# Designing a minibinder against a Patescibacteria Nudix hydrolase domain-containing protein

Target sequence: MNKNLVLVSGAIVFREQHNKPEWFLIKHQDDDVWEIPKVTVRRGESSVRAALRMMGEKAFMTTRVLEEVGRAGGVTNINGKIVPQRYLYYLMLSKSFAKDIIGFPDANWFDYSQTVKKLSSKREKTMLKEARGVYKKWKKERKAKKKNP

Starting binder, 65 residues: EEFNPPIFERLLPGLVALYNAAQDAGLPDEQDEAMEIIDALENGDDDYRTTQRRLEDLARRYAAQ

Co-folded model of the target and the binder:
Amino acid sequence: MNKNLVLVSGAIVFREQHNKPEWFLIKHQDDDVWEIPKVTVRRGESSVRAALRMMGEKAFMTTRVLEEVGRAGGVTNINGKIVPQRYLYYLMLSKSFAKDIIGFPDANWFDYSQTVKKLSSKREKTMLKEARGVYKKWKKERKAKKKNP
Amino acid sequence: EEFNPPIFERLLPGLVALYNAAQDAGLPDEQDEAMEIIDALENGDDDYRTTQRRLEDLARRYAAQ
């Protein structure tokens, strides 16, 4: 029926460079804080659609959702009111070949260890760790399919 | 019914796989329908039984091309 919960969809996007994954982070223009891209889910929209929309509209990036990696709870402040929030994070593959990214103020790709260091949020460090586990599973499955097309 | 995480977790992998398969096959109508099913499930517009039925019907049509 009615939901008073704010849903937020997070896009943990990777690309492969020389058989190694690099992870996409954005930096908010107001501070020096790197974070996973995330967007509030619209009415009538799923969190999967929201993640794809955000990456297409703001990063000009074609992406593919592979798997949900985790969920987290939280709160946000809307006009002085504390409202409950739910985060849903997705492992996503960048399908983009274009070099020009960005409707985000600042964004870049980092290896895993640098990505962990740059994230300040414990929640997002945890989600990145889960995403890496899912990536390794996906990589194994992809290799198996190559042997048996 | 409201957003139900266990139900969503059970059906989402199949729906995403179908969405991705339709995208790879260049079948935009099937791709769009898969996403509409995901939307309806997450928004609580469809329950598990309805969603499963829609997934199975779409998968059948996708296989038949």

The site on this Nudix hydrolase domain-containing protein includes a loop (G44–S46), the helix after it (S47, V48, R49, L52) and a strand carrying R64, V65, E68 and R71. Binder helix 1 runs along the strand and touches the target helix, while helix 2 covers the loop and the start of that helix.

All the structures and binding effects here come from computation, and none has been measured. Each mutant is compared with the parent, meaning the best design up to that point.

## Helix 2 at the target's S46–V48 stretch

The E42→S mutant, set against the parent, is predicted to be a much weaker binder. Binder E42 lies against target S46 and S47, hydrogen bonding to both the backbone and side chain of S47. Serine keeps only the S46 contact, and binder D39 also loses touch with target E45. The replacement is probably too short to fill this site as glutamate does.

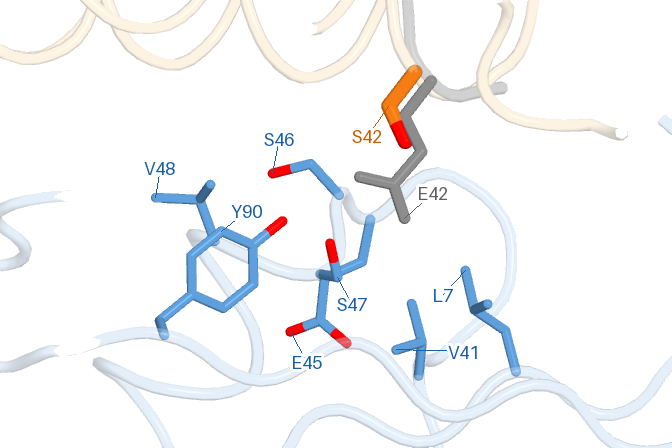
E42→S near target S46 and S47, with the old side chain in gray, the new one in orange and target residues in blue. Only one of the repeated predictions is pictured each time, with dashes for its possible hydrogen bonds; the description keeps to bonds found in a majority of the models.

With I38→V, the modelled affinity falls sharply. Binder I38 rests on target V48, and the valine mutant yields no reliable bound structure to inspect. Valine is just one carbon smaller, which suggests that this hydrophobic contact needs isoleucine's full reach.

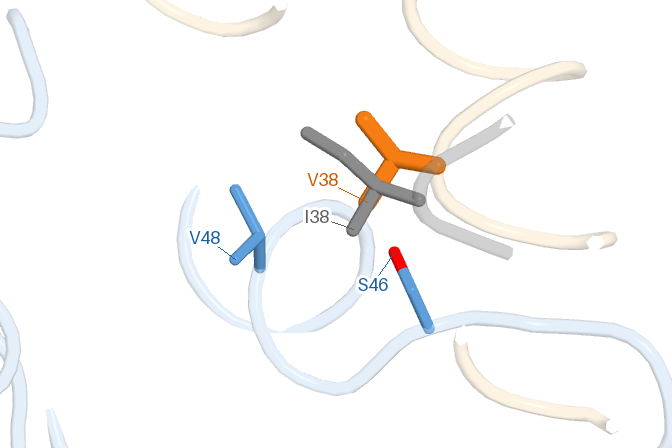
I38→V beside target S46 and V48.

## Helix 1 along target V48 and the R64 strand

If L12→Y is made, binding is expected to be far poorer. Binder L12 meets target V48 from the other helix. With tyrosine, the placement of the binder becomes uncertain, so any explanation is tentative, but a large, rigid ring may not fit a space that suits leucine.

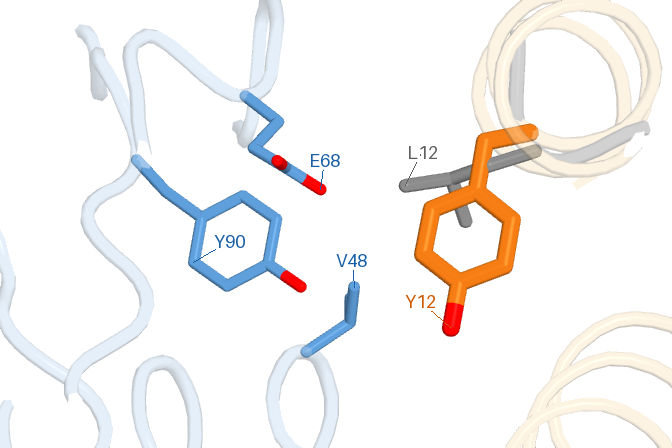
L12→Y with target V48, E68 and Y90.

For this binder, N20→D is predicted to hinder binding severely. Binder N20 leans on target R64 and hydrogen bonds to the backbone of V65. Aspartate keeps the R64 contact but loses that bond, plausibly because it lacks the amide NH₂ that can donate to a backbone carbonyl. Binder M35 and D39 also lose their contacts with target V48 and E45, respectively.

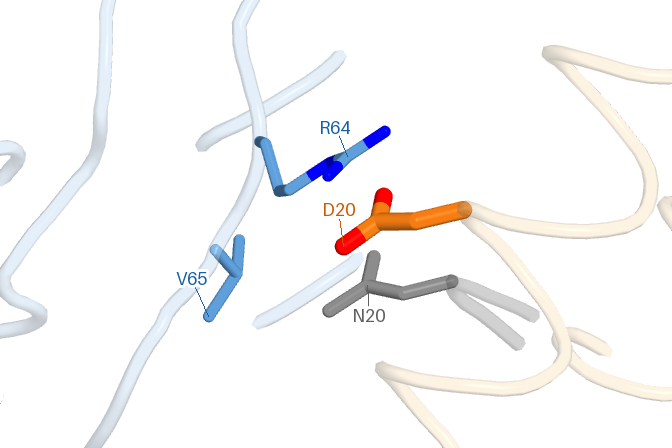
N20→D next to target R64 and V65.

The L12→I mutant comes out as a much weaker binder than the parent in the prediction. Where leucine sits against target V48, isoleucine only grazes it. Binder E9 is no longer close to the like-charged target E68, but any relief is evidently insufficient. The two side chains are isomers, so shape seems to matter at position 12 as well as hydrophobicity.

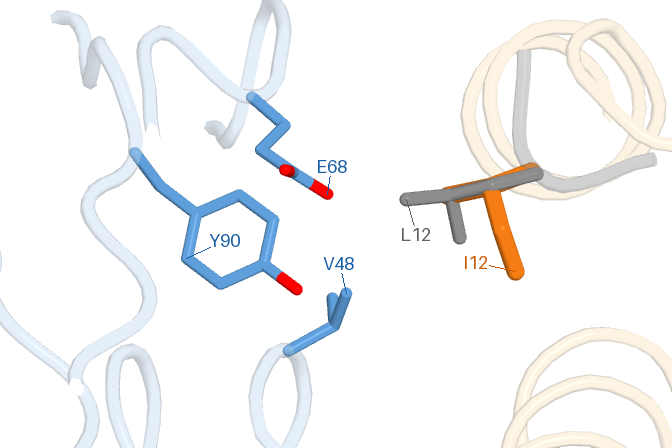
L12→I with target V48, E68 and Y90.

With V16→I, the computed affinity rises. Binder residue 16 contacts target V65 both before and after, so no new partner accounts for the gain. The extra carbon may simply fill the space against V65 more snugly. This mutant becomes the parent, and I16 is carried forward.

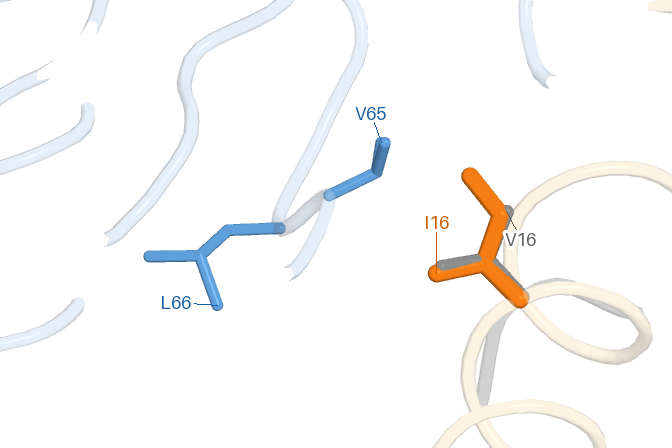
V16→I beside target V65 and L66.

If P13→S is made, predicted binding is comparable. Neither proline nor serine at this binder position makes a consistent contact with the target, which probably explains the tolerance. Binder F8 picks up a contact with target R71 to no clear benefit, and the parent keeps P13.

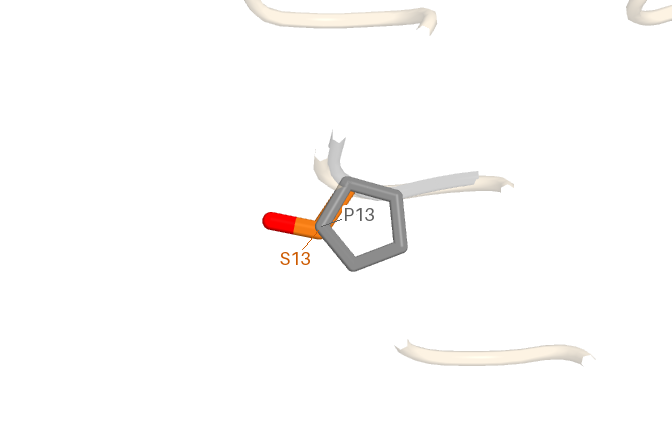
P13→S, with no target residue close enough to be drawn.

D24→Q hinders binding in the model. Binder D24 forms a salt bridge with target R64, whereas the neutral glutamine hardly reaches that arginine. Losing the charge pair is the likely cost, so the aspartate stays.

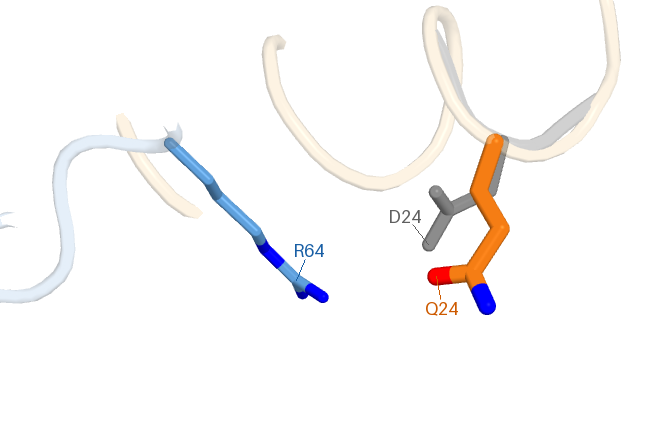
D24→Q next to target R64.

The N20→E mutant is expected to bind far more weakly than the parent. Glutamate stays against target R64 and even adds a salt bridge to it, but the hydrogen bond to the V65 backbone disappears. Both acidic replacements lose that bond and both fare badly, suggesting that it is worth more at this position than a charge pair.

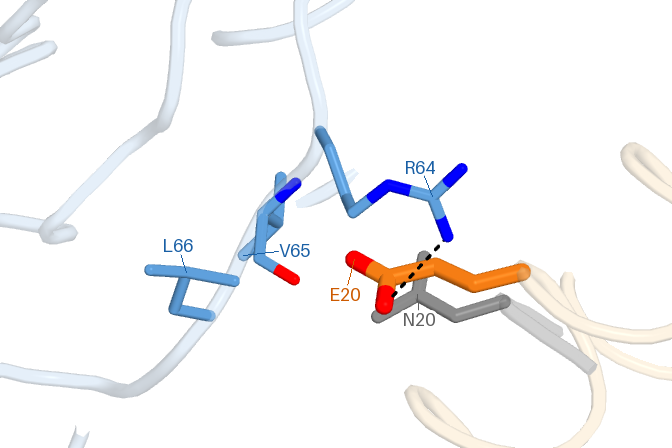
N20→E with target R64, V65 and L66.

## The start of helix 1 and target R71

With P5→Y, the predicted affinity stays about where it was. In the current parent, binder P5 only brushes target R71 and R86. Tyrosine settles against R71, and binder N43 gains a hydrogen bond to the backbone of target E45. These additions bring no clear advantage, perhaps because this end of the helix is peripheral, and the mutation is not kept.

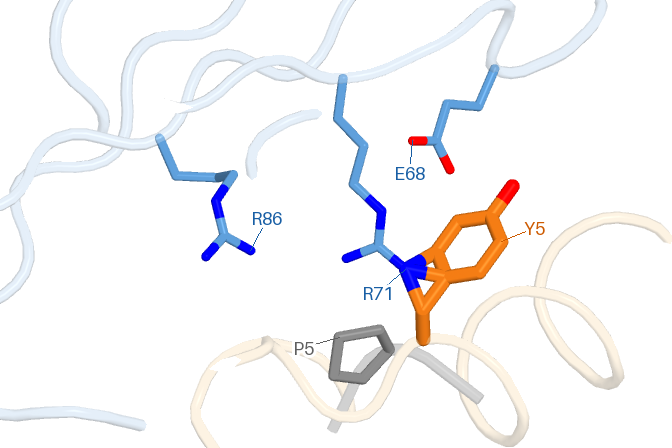
P5→Y near target E68, R71 and R86.

If E9→L is made, binding is likely to be comparable. Binder E9 lies against target R71 and forms a salt bridge with it, but also sits near the negatively charged E68. Leucine keeps the packing while removing both the attraction and the repulsion, which may roughly cancel. The parent retains E9.

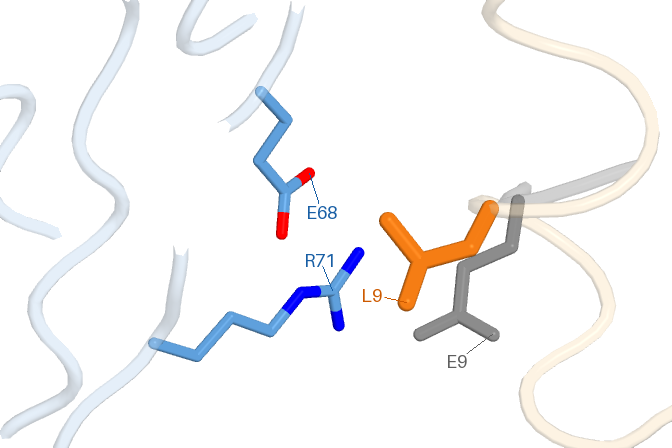
E9→L beside target E68 and R71.

## The target's R64 flank and G44–V48 stretch

For this binder, Q23→L is computed to hinder binding. Binder Q23 makes only glancing contact with target R64, and leucine packs against it more fully. The added contact does not pay off, possibly because a nonpolar side chain is a poor partner for this charged patch.

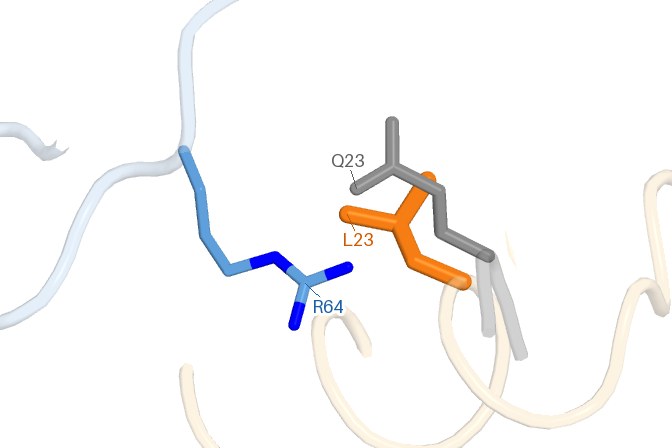
Q23→L next to target R64.

The N43→L mutant is a weaker binder than the parent, according to the prediction. Binder N43 touches target G44 and hydrogen bonds to its backbone. Leucine preserves the touch but cannot make the bond. Since glycine offers little besides backbone, a polar partner probably suits it better.

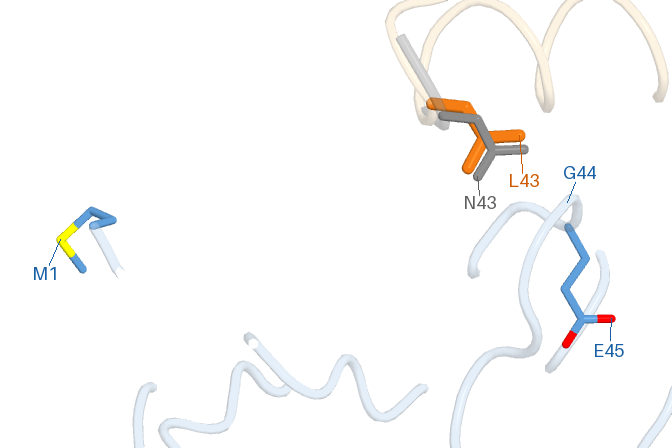
N43→L with target M1, G44 and E45.

With I38→N, the modelled affinity drops steeply. Asparagine trades the binder's hydrophobic contact with target V48 for a hydrogen bond to S46. Binder F8 and L12 gain contacts with target R71 and E68, respectively, without rescuing the mutant. Taken with the valine result, this points to a need for a sufficiently large nonpolar side chain against V48.

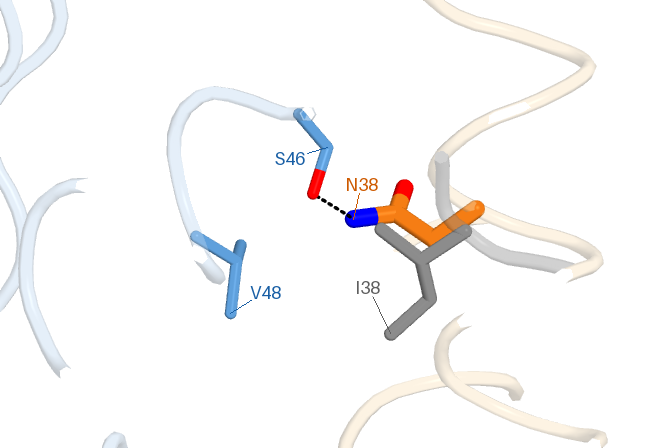
I38→N beside target S46 and V48.

If E42→D is made, binding is predicted to be much poorer. Aspartate keeps the charge, the contact with target S46 and the hydrogen bonds to S47, but no longer packs against S47. Binder D39 gains packing on S46, while binder N43 loses both its contact and its hydrogen bond with target G44. One reading is that the shorter side chain reaches S47 only by shifting helix 2, at its neighbor's expense.

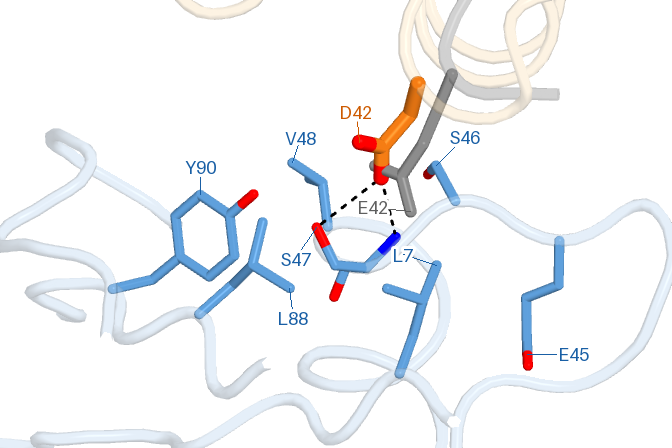
E42→D with target L7, S46, S47 and Y90.

Q23→E is predicted to help binding. The binder's glutamine scarcely meets target R64, but the similarly sized glutamate forms salt bridges with both R64 and K95. Given the loss with leucine, charge complementarity looks like what this position rewards. The mutant becomes the parent, carrying E23 alongside I16.

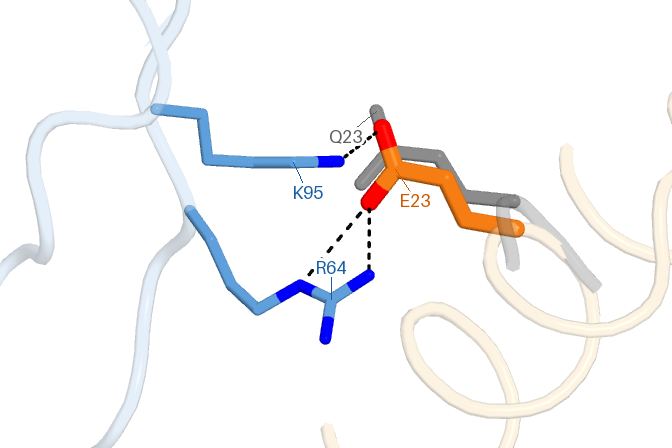
Q23→E with target R64 and K95.

The E42→Y mutant, set against this parent, is expected to be a weaker binder. Here binder E42 touches target L7 as well as S46 and S47. Tyrosine keeps S46 and finds a hydrogen bond to target Y90, but gives up L7 and all bonding and packing with S47. The new bond may partly compensate, yet none of the replacements appears to match glutamate's combination of reach and hydrogen bonding.

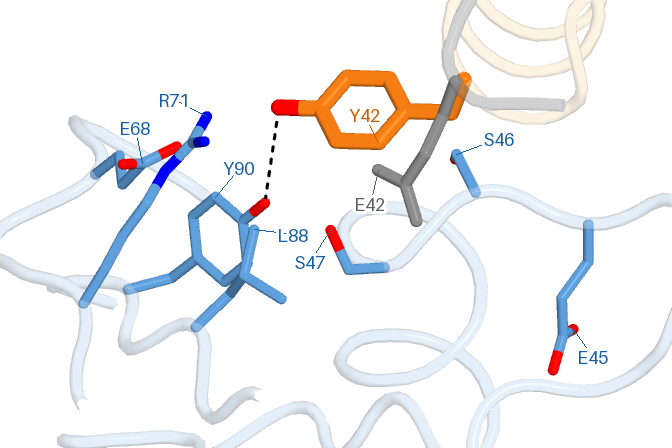
E42→Y with target S46, S47 and Y90.

## The whole interface

The best design carries V16→I and Q23→E. It is predicted to bind far better than the starting binder, and its interface is modelled with confidence.

Final binder: EEFNPPIFERLLPGLIALYNAAEDAGLPDEQDEAMEIIDALENGDDDYRTTQRRLEDLARRYAAQ

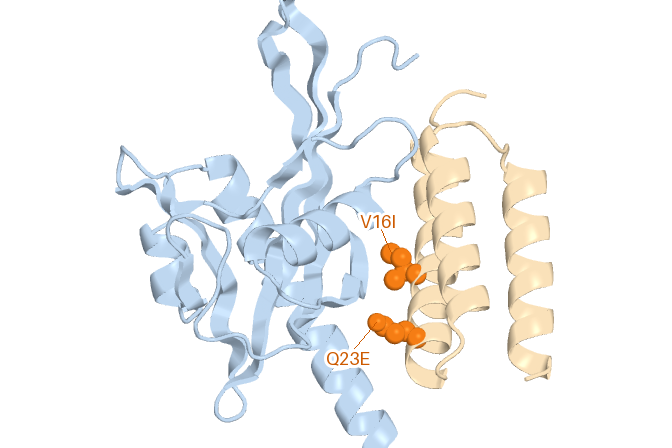
The final complex, with the target in pale blue, the binder in pale orange and the side chains changed by V16→I and Q23→E as orange spheres.

The predictions favor a closely fitted aliphatic center: binder L12 and I38 against target V48, and I16 against V65. Binder Y19 on target L52 and M35 on V48 and R49 extend that patch, though neither is tested here.

Around the center, they favor polar side chains that reach the target's backbone: asparagine at 20 for V65, glutamate at 42 for S47 and asparagine at 43 for G44. Binder D39, also untested, hydrogen bonds to target S46 and pairs with R49. Acids are preferred at binder positions 23 and 24, where both pair with target R64 and E23 also reaches K95. Positions 5, 9 and 13 tolerate the substitutions tried.

The changes to avoid, on these predictions, are reshaping the side chains at 12 and 38, shortening or replacing E42, putting leucine at 23 or 43, and neutralizing D24. Acids are also disfavored at 20, where even a new salt bridge does not appear to make up for the lost backbone hydrogen bond.